Scientist: The target is 5-formyltetrahydrofolate cyclo-ligase from Sutterella, possibly a single domain of it: MTKVGDKKAARKFCGALRRAADPKAYEGLMYQLAEKLRRLPGKVLGVYQPIASEPDPMPAVRSWLSEGMNRTLALPWCLDSSASVMVYRIWHPGEALVPDAAGIPAAAGQQVIPDILLVPCLGWSAKHFRLGYGGGYFDRYLAALAKNGIHPQVVGIAYAACKVDDALFDSLDLPMDFVITECGEME

The starting design is a 76-residue minibinder: SKKDKEIFEKEAKNAMRKFKKDPEKNFDDLLVLIVKAFRKKNKKTYEELVKTAKKYPLKGQANDLKLFLKALKEMQ

Computed backbone of the complex, before any changes:
Amino acid sequence: MTKVGDKKAARKFCGALRRAADPKAYEGLMYQLAEKLRRLPGKVLGVYQPIASEPDPMPAVRSWLSEGMNRTLALPWCLDSSASVMVYRIWHPGEALVPDAAGIPAAAGQQVIPDILLVPCLGWSAKHFRLGYGGGYFDRYLAALAKNGIHPQVVGIAYAACKVDDALFDSLDLPMDFVITECGEME
Amino acid sequence: SKKDKEIFEKEAKNAMRKFKKDPEKNFDDLLVLIVKAFRKKNKKTYEELVKTAKKYPLKGQANDLKLFLKALKEMQ
Repeated sequence: MTKVGDKKAARKFCGALRRAADPKAYEGLMYQLAEKLRRLPGKVLGVYQPIASEPDPMPAVRSWLSEGMNRTLALPWCLDSSASVMVYRIWHPGEALVPDAAGIPAAAGQQVIPDILLVPCLGWSAKHFRLGYGGGYFDRYLAALAKNGIHPQVVGIAYAACKVDDALFDSLDLPMDFVITECGEME
Repeated sequence: SKKDKEIFEKEAKNAMRKFKKDPEKNFDDLLVLIVKAFRKKNKKTYEELVKTAKKYPLKGQANDLKLFLKALKEMQ
């Protein structure tokens, strides 16, 4: 859809599409995400606090929490904003948040490595690459885990219309394990 | 519904008015309304929004708009 080297245009296009998503698309996305989470093994789910037009994952996340035993959530914690370094810390819904190194409200719980990572996508590609805002936190986190042989299941959360060309990505990009849209799990 | 259409058309007129006053600040909001009009198949409002976006071309935004509209039409 978008030409090679045109990430700026792709972000603008996908940004408008995501902002224009109607409530039925969001409801469908939450249904599909909940269905996928039921089929994944794991007890520690890395979630995110939605910013801008990111879909709030909590309806699906709450279903996951309520339907299983010994399930725990974790939120990102910025350790160094200048180097784009983060970890995940255990969070129980209802707990007060405290500012992290970047001043962002975050969970103050024990540091943990999630089994499953929910990642909001501005766009997604057929090979499951993620188009984000370019901050590098998630990419760096996954690369650090991979160097230590650790591979959480990465679940991208996107709207189907926000599909972008694989050509925007290169050999340094890591694909997500799954892309979930309101249309289901993308092949 | 007819009420939803009227609400949307009022929203679109407001977005166009804001865009004309400050095109740089309000360009992204106008693009959102273009997408909404396209998806609703509201041809008249879509054409008004696109005409407005083209009438006030800004550096860099003209190319972004061209690519945006091409991509949007390819979705059909």

What is the site like?

Colleague: It is mostly helical. The target's F13, A16, L17 and A20 form a nonpolar patch flanked by positively charged K12 and R19, facing binder helices 2 and 4. All structures and binding outcomes here are computed rather than measured. Each round modifies the reference, the best design so far, and mutations carry forward only when a variant ranks higher.

Scientist: What does R to E at position 39 do?

Colleague: The binder's R39, in helix 2, hydrogen-bonds to the backbone of target L17. Predicted binding is sharply reduced. No reliable pose emerges, perhaps because a negative charge is unwelcome near the target's backbone carbonyls.

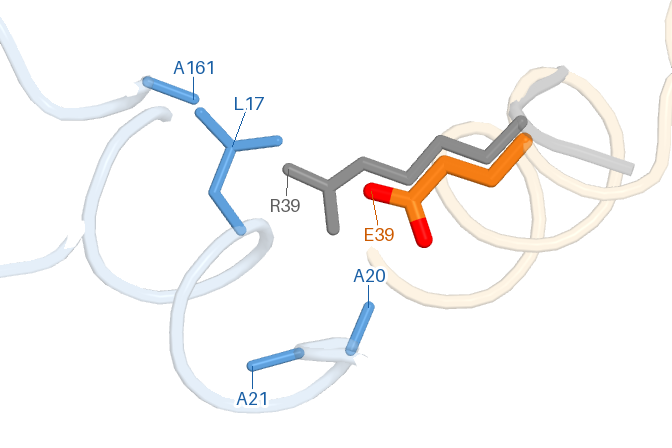
R to E at position 39 is shown with the old side chain gray, the new one orange, and target L17, A20, A21 and A161 blue. These views use one predicted model apiece and draw its polar contacts as dashes; a bond that most other predictions lack is treated as absent in the text.

Scientist: And V to R at position 32, with A to V at position 71?

Colleague: V32 rests against target A16, R19 and A20, while A71, in helix 4, meets target F13. The pair scores far below the reference, and its placement is uncertain. Arginine may repel R19, or valine may crowd F13.

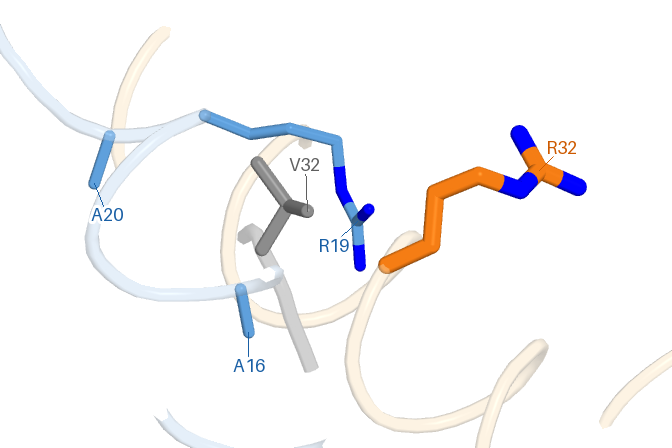
V to R at position 32 appears beside target A16, R19 and A20.

Scientist: What about D to S at position 64 and L to V at position 72?

Colleague: Both lie in helix 4, D64 grazing target K12 and L72 grazing F13 and L17. This variant ranks far lower. S64 meets F13 and V72 only brushes L17, while binder L31 loses target K12 and R39 loses its backbone hydrogen bond. The shorter side chains may change how the binder sits.

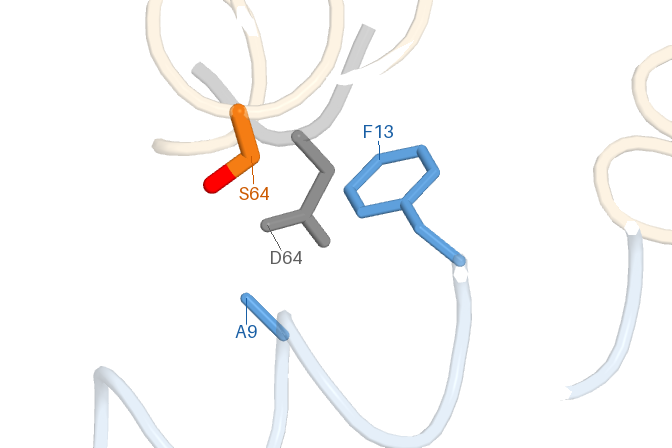
D to S at position 64 is shown near target A9 and F13, with the old binder overlaid on the new pose.

Scientist: How about F to Y at position 27 and M to H at position 75?

Colleague: F27, in helix 2, leans on target K12, and M75, in helix 4, on L17 and A161. Predicted binding is essentially unchanged, so neither is kept. Y27 still meets K12, while H75 only skims target M1 and A161. Gains and losses around the nonpolar patch may cancel out.

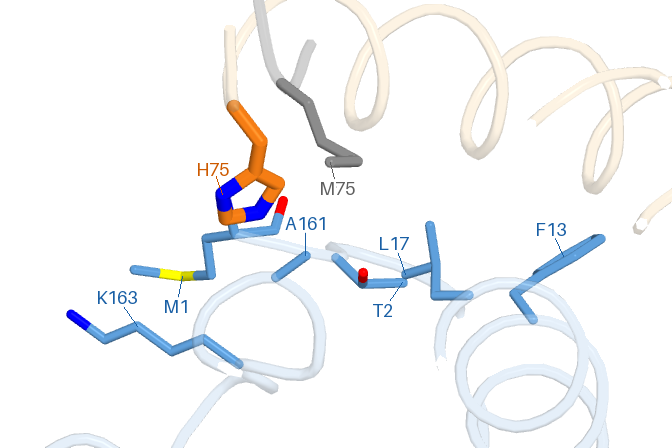
M to H at position 75 is shown among target M1, F13, L17 and A161.

Scientist: And L to E at position 72, with M to Y at position 75?

Colleague: L72 lightly touches target F13 and L17, and M75 lies against L17 and A161. The pair heavily underperforms in silico, with no dependable pose. A charge beside the nonpolar patch could be costly, as could the rigid ring.

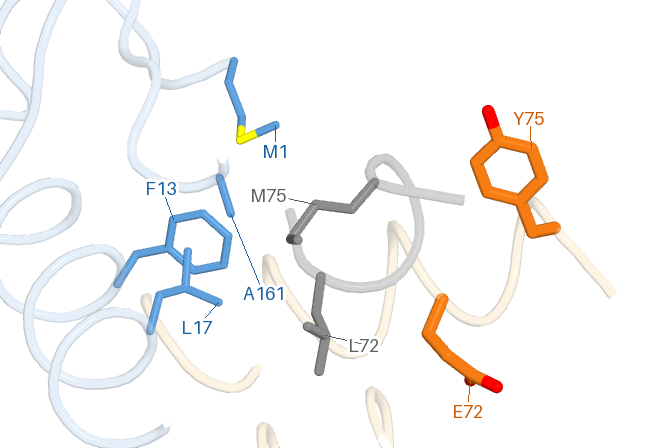
M to Y at position 75 and L to E at position 72 are overlaid on the earlier pose near target F13, L17 and A161.

Scientist: What happens with F to Q at position 27 alone?

Colleague: This removes the ring lying against target K12, and it is predicted to weaken binding greatly. The binder cannot be placed reliably. Since tyrosine is tolerated, an aromatic ring may support this reference's interface or fold.

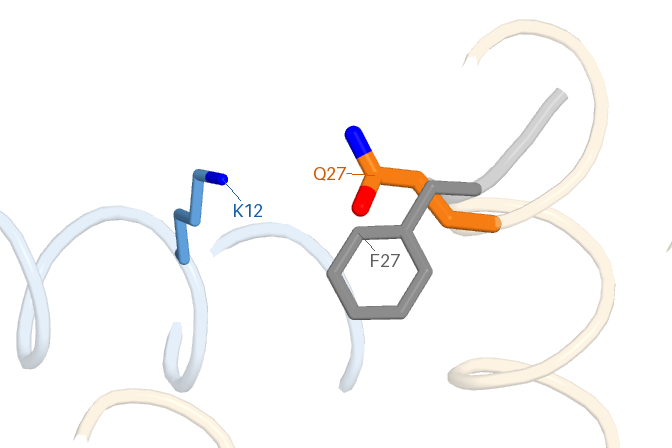
F to Q at position 27 appears beside target K12.

Scientist: What about N to H at position 63 and L to Y at position 67?

Colleague: Neither original residue, both in helix 4, touches the target consistently. The variant ranks higher and becomes the reference. H63 hydrogen-bonds to target D6, and Y67 covers A9, A10 and F13. Binder D64 and L72 gain packing against A9 and F13 respectively, though V32 loses A20 and R39 loses its bond to L17. Broader coverage of the target helix probably helps, but this round cannot separate the mutations.

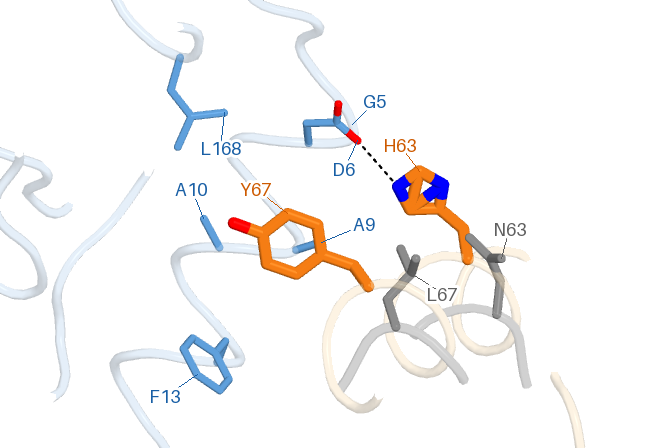
L to Y at position 67 and N to H at position 63 are shown with target D6, A9, A10 and F13.

Scientist: And D to W at position 29, with H to S at position 63?

Colleague: D29, in helix 2, forms a salt bridge with target R19, and H63 bonds to D6. The result scores far below the reference and lacks a trustworthy pose. Trading the salt bridge for a bulky ring is a plausible cause, though serine may contribute.

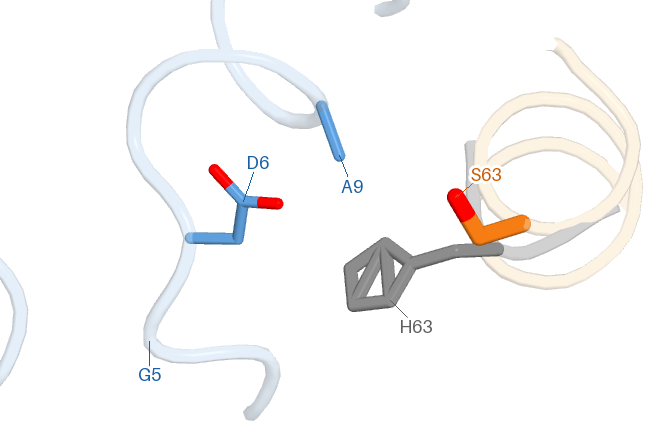
H to S at position 63 appears near target G5, D6 and A9.

Scientist: What does A to G at position 71 do?

Colleague: The alanine sits against target F13. Predicted binding is improved, and the mutation carries forward. G71 only grazes F13, and binder M75 loses its contact with that ring. These losses don't explain the gain, though F13 may benefit from extra room.

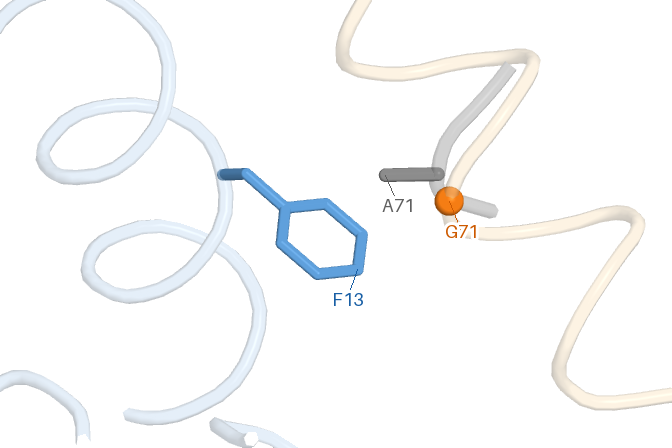
A to G at position 71 is shown beside target F13.

Scientist: How about K to R at position 40 and F to A at position 68?

Colleague: K40, in helix 2, has no lasting target contact, while F68, in helix 4, meets F13 and A16. The pair outperforms the reference in silico and replaces it. R40 stays unengaged, and A68 still touches F13. Binder D28 gains packing on target K12 as F27 loses it, L31 reaches A16, and the backbone of G60 hydrogen-bonds to target K8. Removing the ring may let the binder settle differently, although its effect isn't isolated.

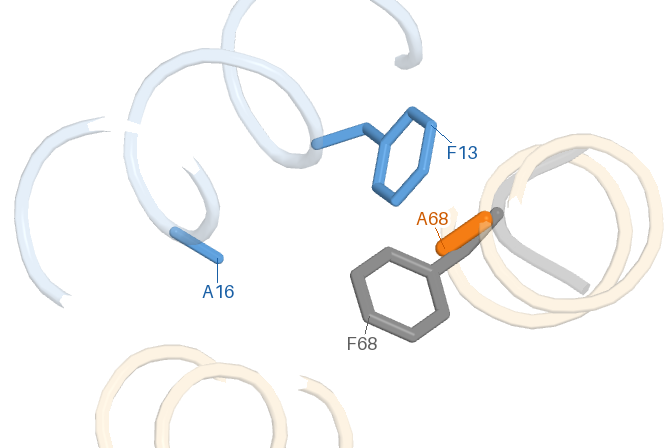
F to A at position 68 appears with target F13 and A16.

Scientist: And H to G at position 63?

Colleague: H63 now touches target M1 as well as bonding to D6. The variant scores about level with the reference and isn't adopted. G63 merely brushes A9, so the histidine's contacts seem dispensable, suggesting that Y67 matters more in their shared gain.

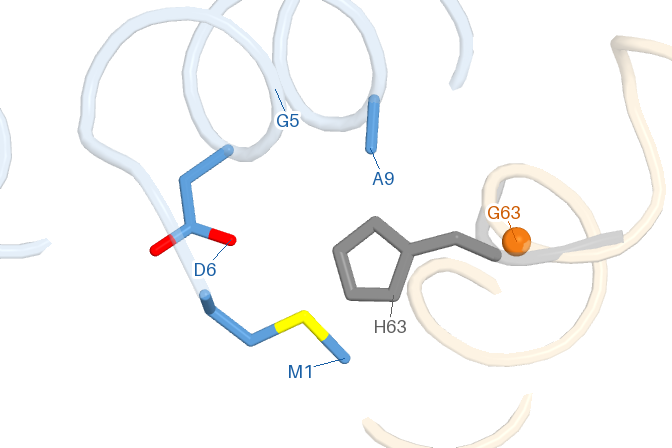
H to G at position 63 is shown near target M1, G5, D6 and A9.

Scientist: What about R to M at position 39 and Q to E at position 61?

Colleague: R39 now hydrogen-bonds to the backbone of target A20, and Q61, in a loop, to K12. Predicted binding is about unchanged, so the reference stays. M39 skims L17, E61 has no stable partner, and G60 loses its bond to K8. These hydrogen bonds apparently add little, which points to charge as the trouble with glutamate at position 39.

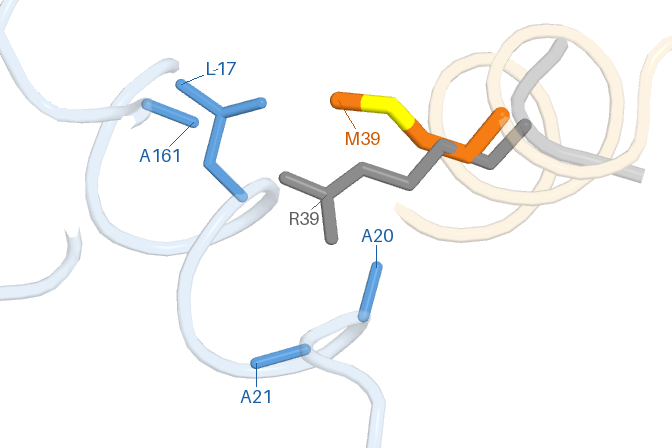
R to M at position 39 appears beside target L17, A20, A21 and A161.

Scientist: And D to E at position 64, with M to R at position 75?

Colleague: D64 forms a salt bridge with target K8 and rests on A9 and K12, while M75 touches L17. The variant ranks lower. E64 keeps the aspartate's contacts, and R75 meets F13 and bonds to the backbone of target A161 and K163, but binder G60 and Q61 lose their hydrogen bonds. The longer acid may displace the loop, or losing the packing on L17 may matter.

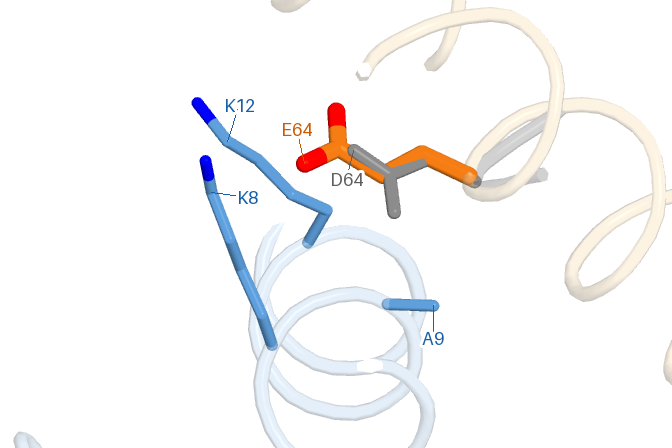
D to E at position 64 is shown with target K8, A9 and K12.

Scientist: What does L to Y at position 31 do?

Colleague: L31, in helix 2, nestles against target A16. Tyrosine is predicted to weaken binding severely, and no convincing pose remains. The space probably suits leucine's size and shape better than a larger ring with a polar tip.

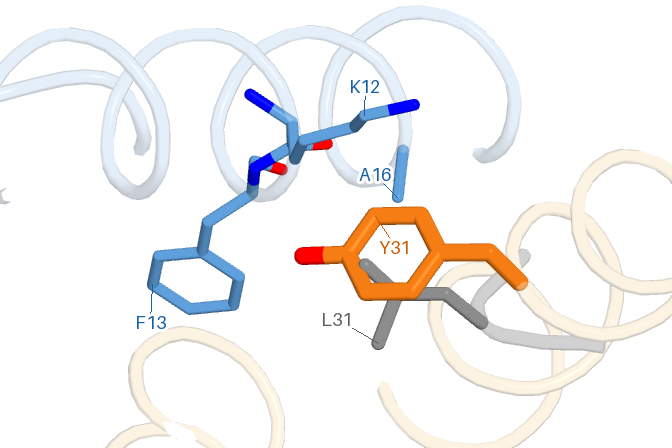
L to Y at position 31 is overlaid on the earlier pose beside target K12, F13 and A16.

Scientist: And L to G at position 31, with Q to H at position 61?

Colleague: L31 contacts target A16, and Q61 bonds to K12. This pair scores far below the reference, with its position unresolved. Glycine likely leaves a cavity and loosens the helix, though histidine could share responsibility.

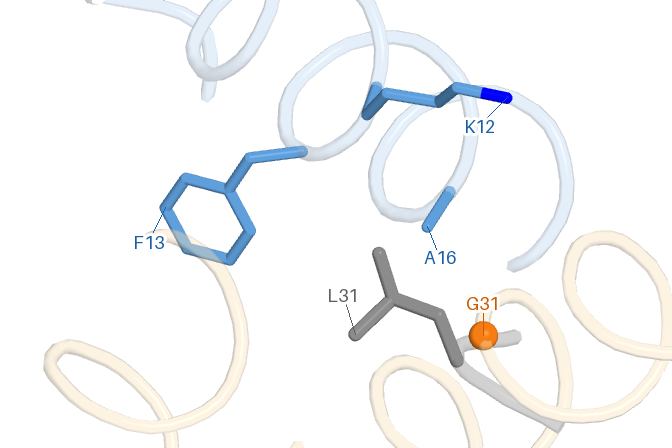
L to G at position 31 is overlaid on the earlier pose near target K12, F13 and A16.

Scientist: What about D to N at position 29 and D to E at position 64?

Colleague: These aspartates form salt bridges with target R19 and K8 respectively. Predicted binding is greatly reduced. N29 keeps a hydrogen bond to R19 and E64 still lies on A9 and K12, but both salt bridges vanish, along with the bonds from G60 and Q61. Even conservative mutations seem costly when they disrupt charge pairing.

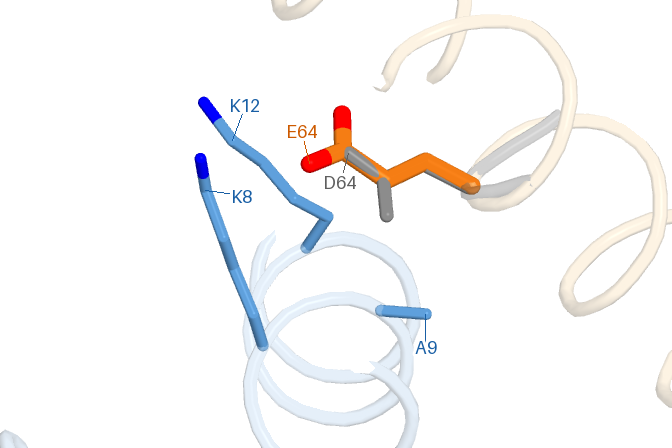
D to E at position 64 appears beside target K8, A9 and K12.

Scientist: Which design is best overall?

Colleague: The one carrying R40, H63, Y67, A68 and G71, which ranks far higher than the start and has a confidently predicted interface: SKKDKEIFEKEAKNAMRKFKKDPEKNFDDLLVLIVKAFRRKNKKTYEELVKTAKKYPLKGQAHDLKYALKGLKEMQ

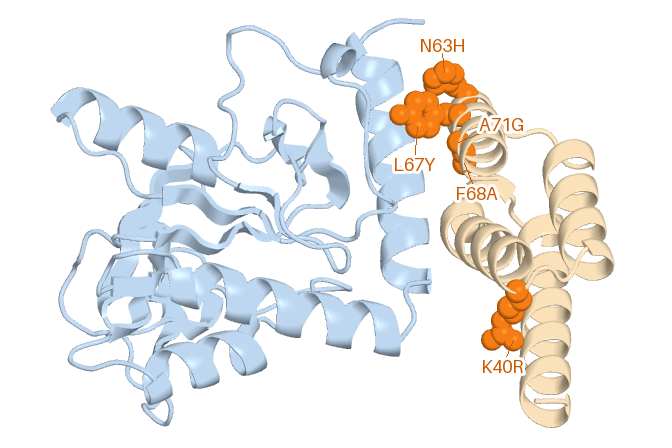
The final complex is shown with the target pale blue, the binder pale orange, and side chains that differ from the start as orange spheres.

Scientist: So what does this target want from a binder?

Colleague: The predictions favor a nonpolar center with acidic partners for the target's positive charges. On helix 2, aliphatic L31, V32 and V35 cover target A16, L17 and A20. On helix 4, aromatic Y67 spans target A9, A10 and F13, small residues at 68 and 71 appear to make room for F13, and nonpolar L72 and M75 meet F13 and L17. Aspartates at binder positions 28, 29 and 64 pair with target K12, R19 and K8 respectively, while positions 61 and 63 look more forgiving.

The predictions disfavor glutamate at 39, tyrosine at 31 and, at least in the starting design, glutamine at 27. Less certainly, because those mutations come in pairs, they also argue against glycine at 31, charges at 32, 72 or 75, and replacing the aspartates at 29 and 64.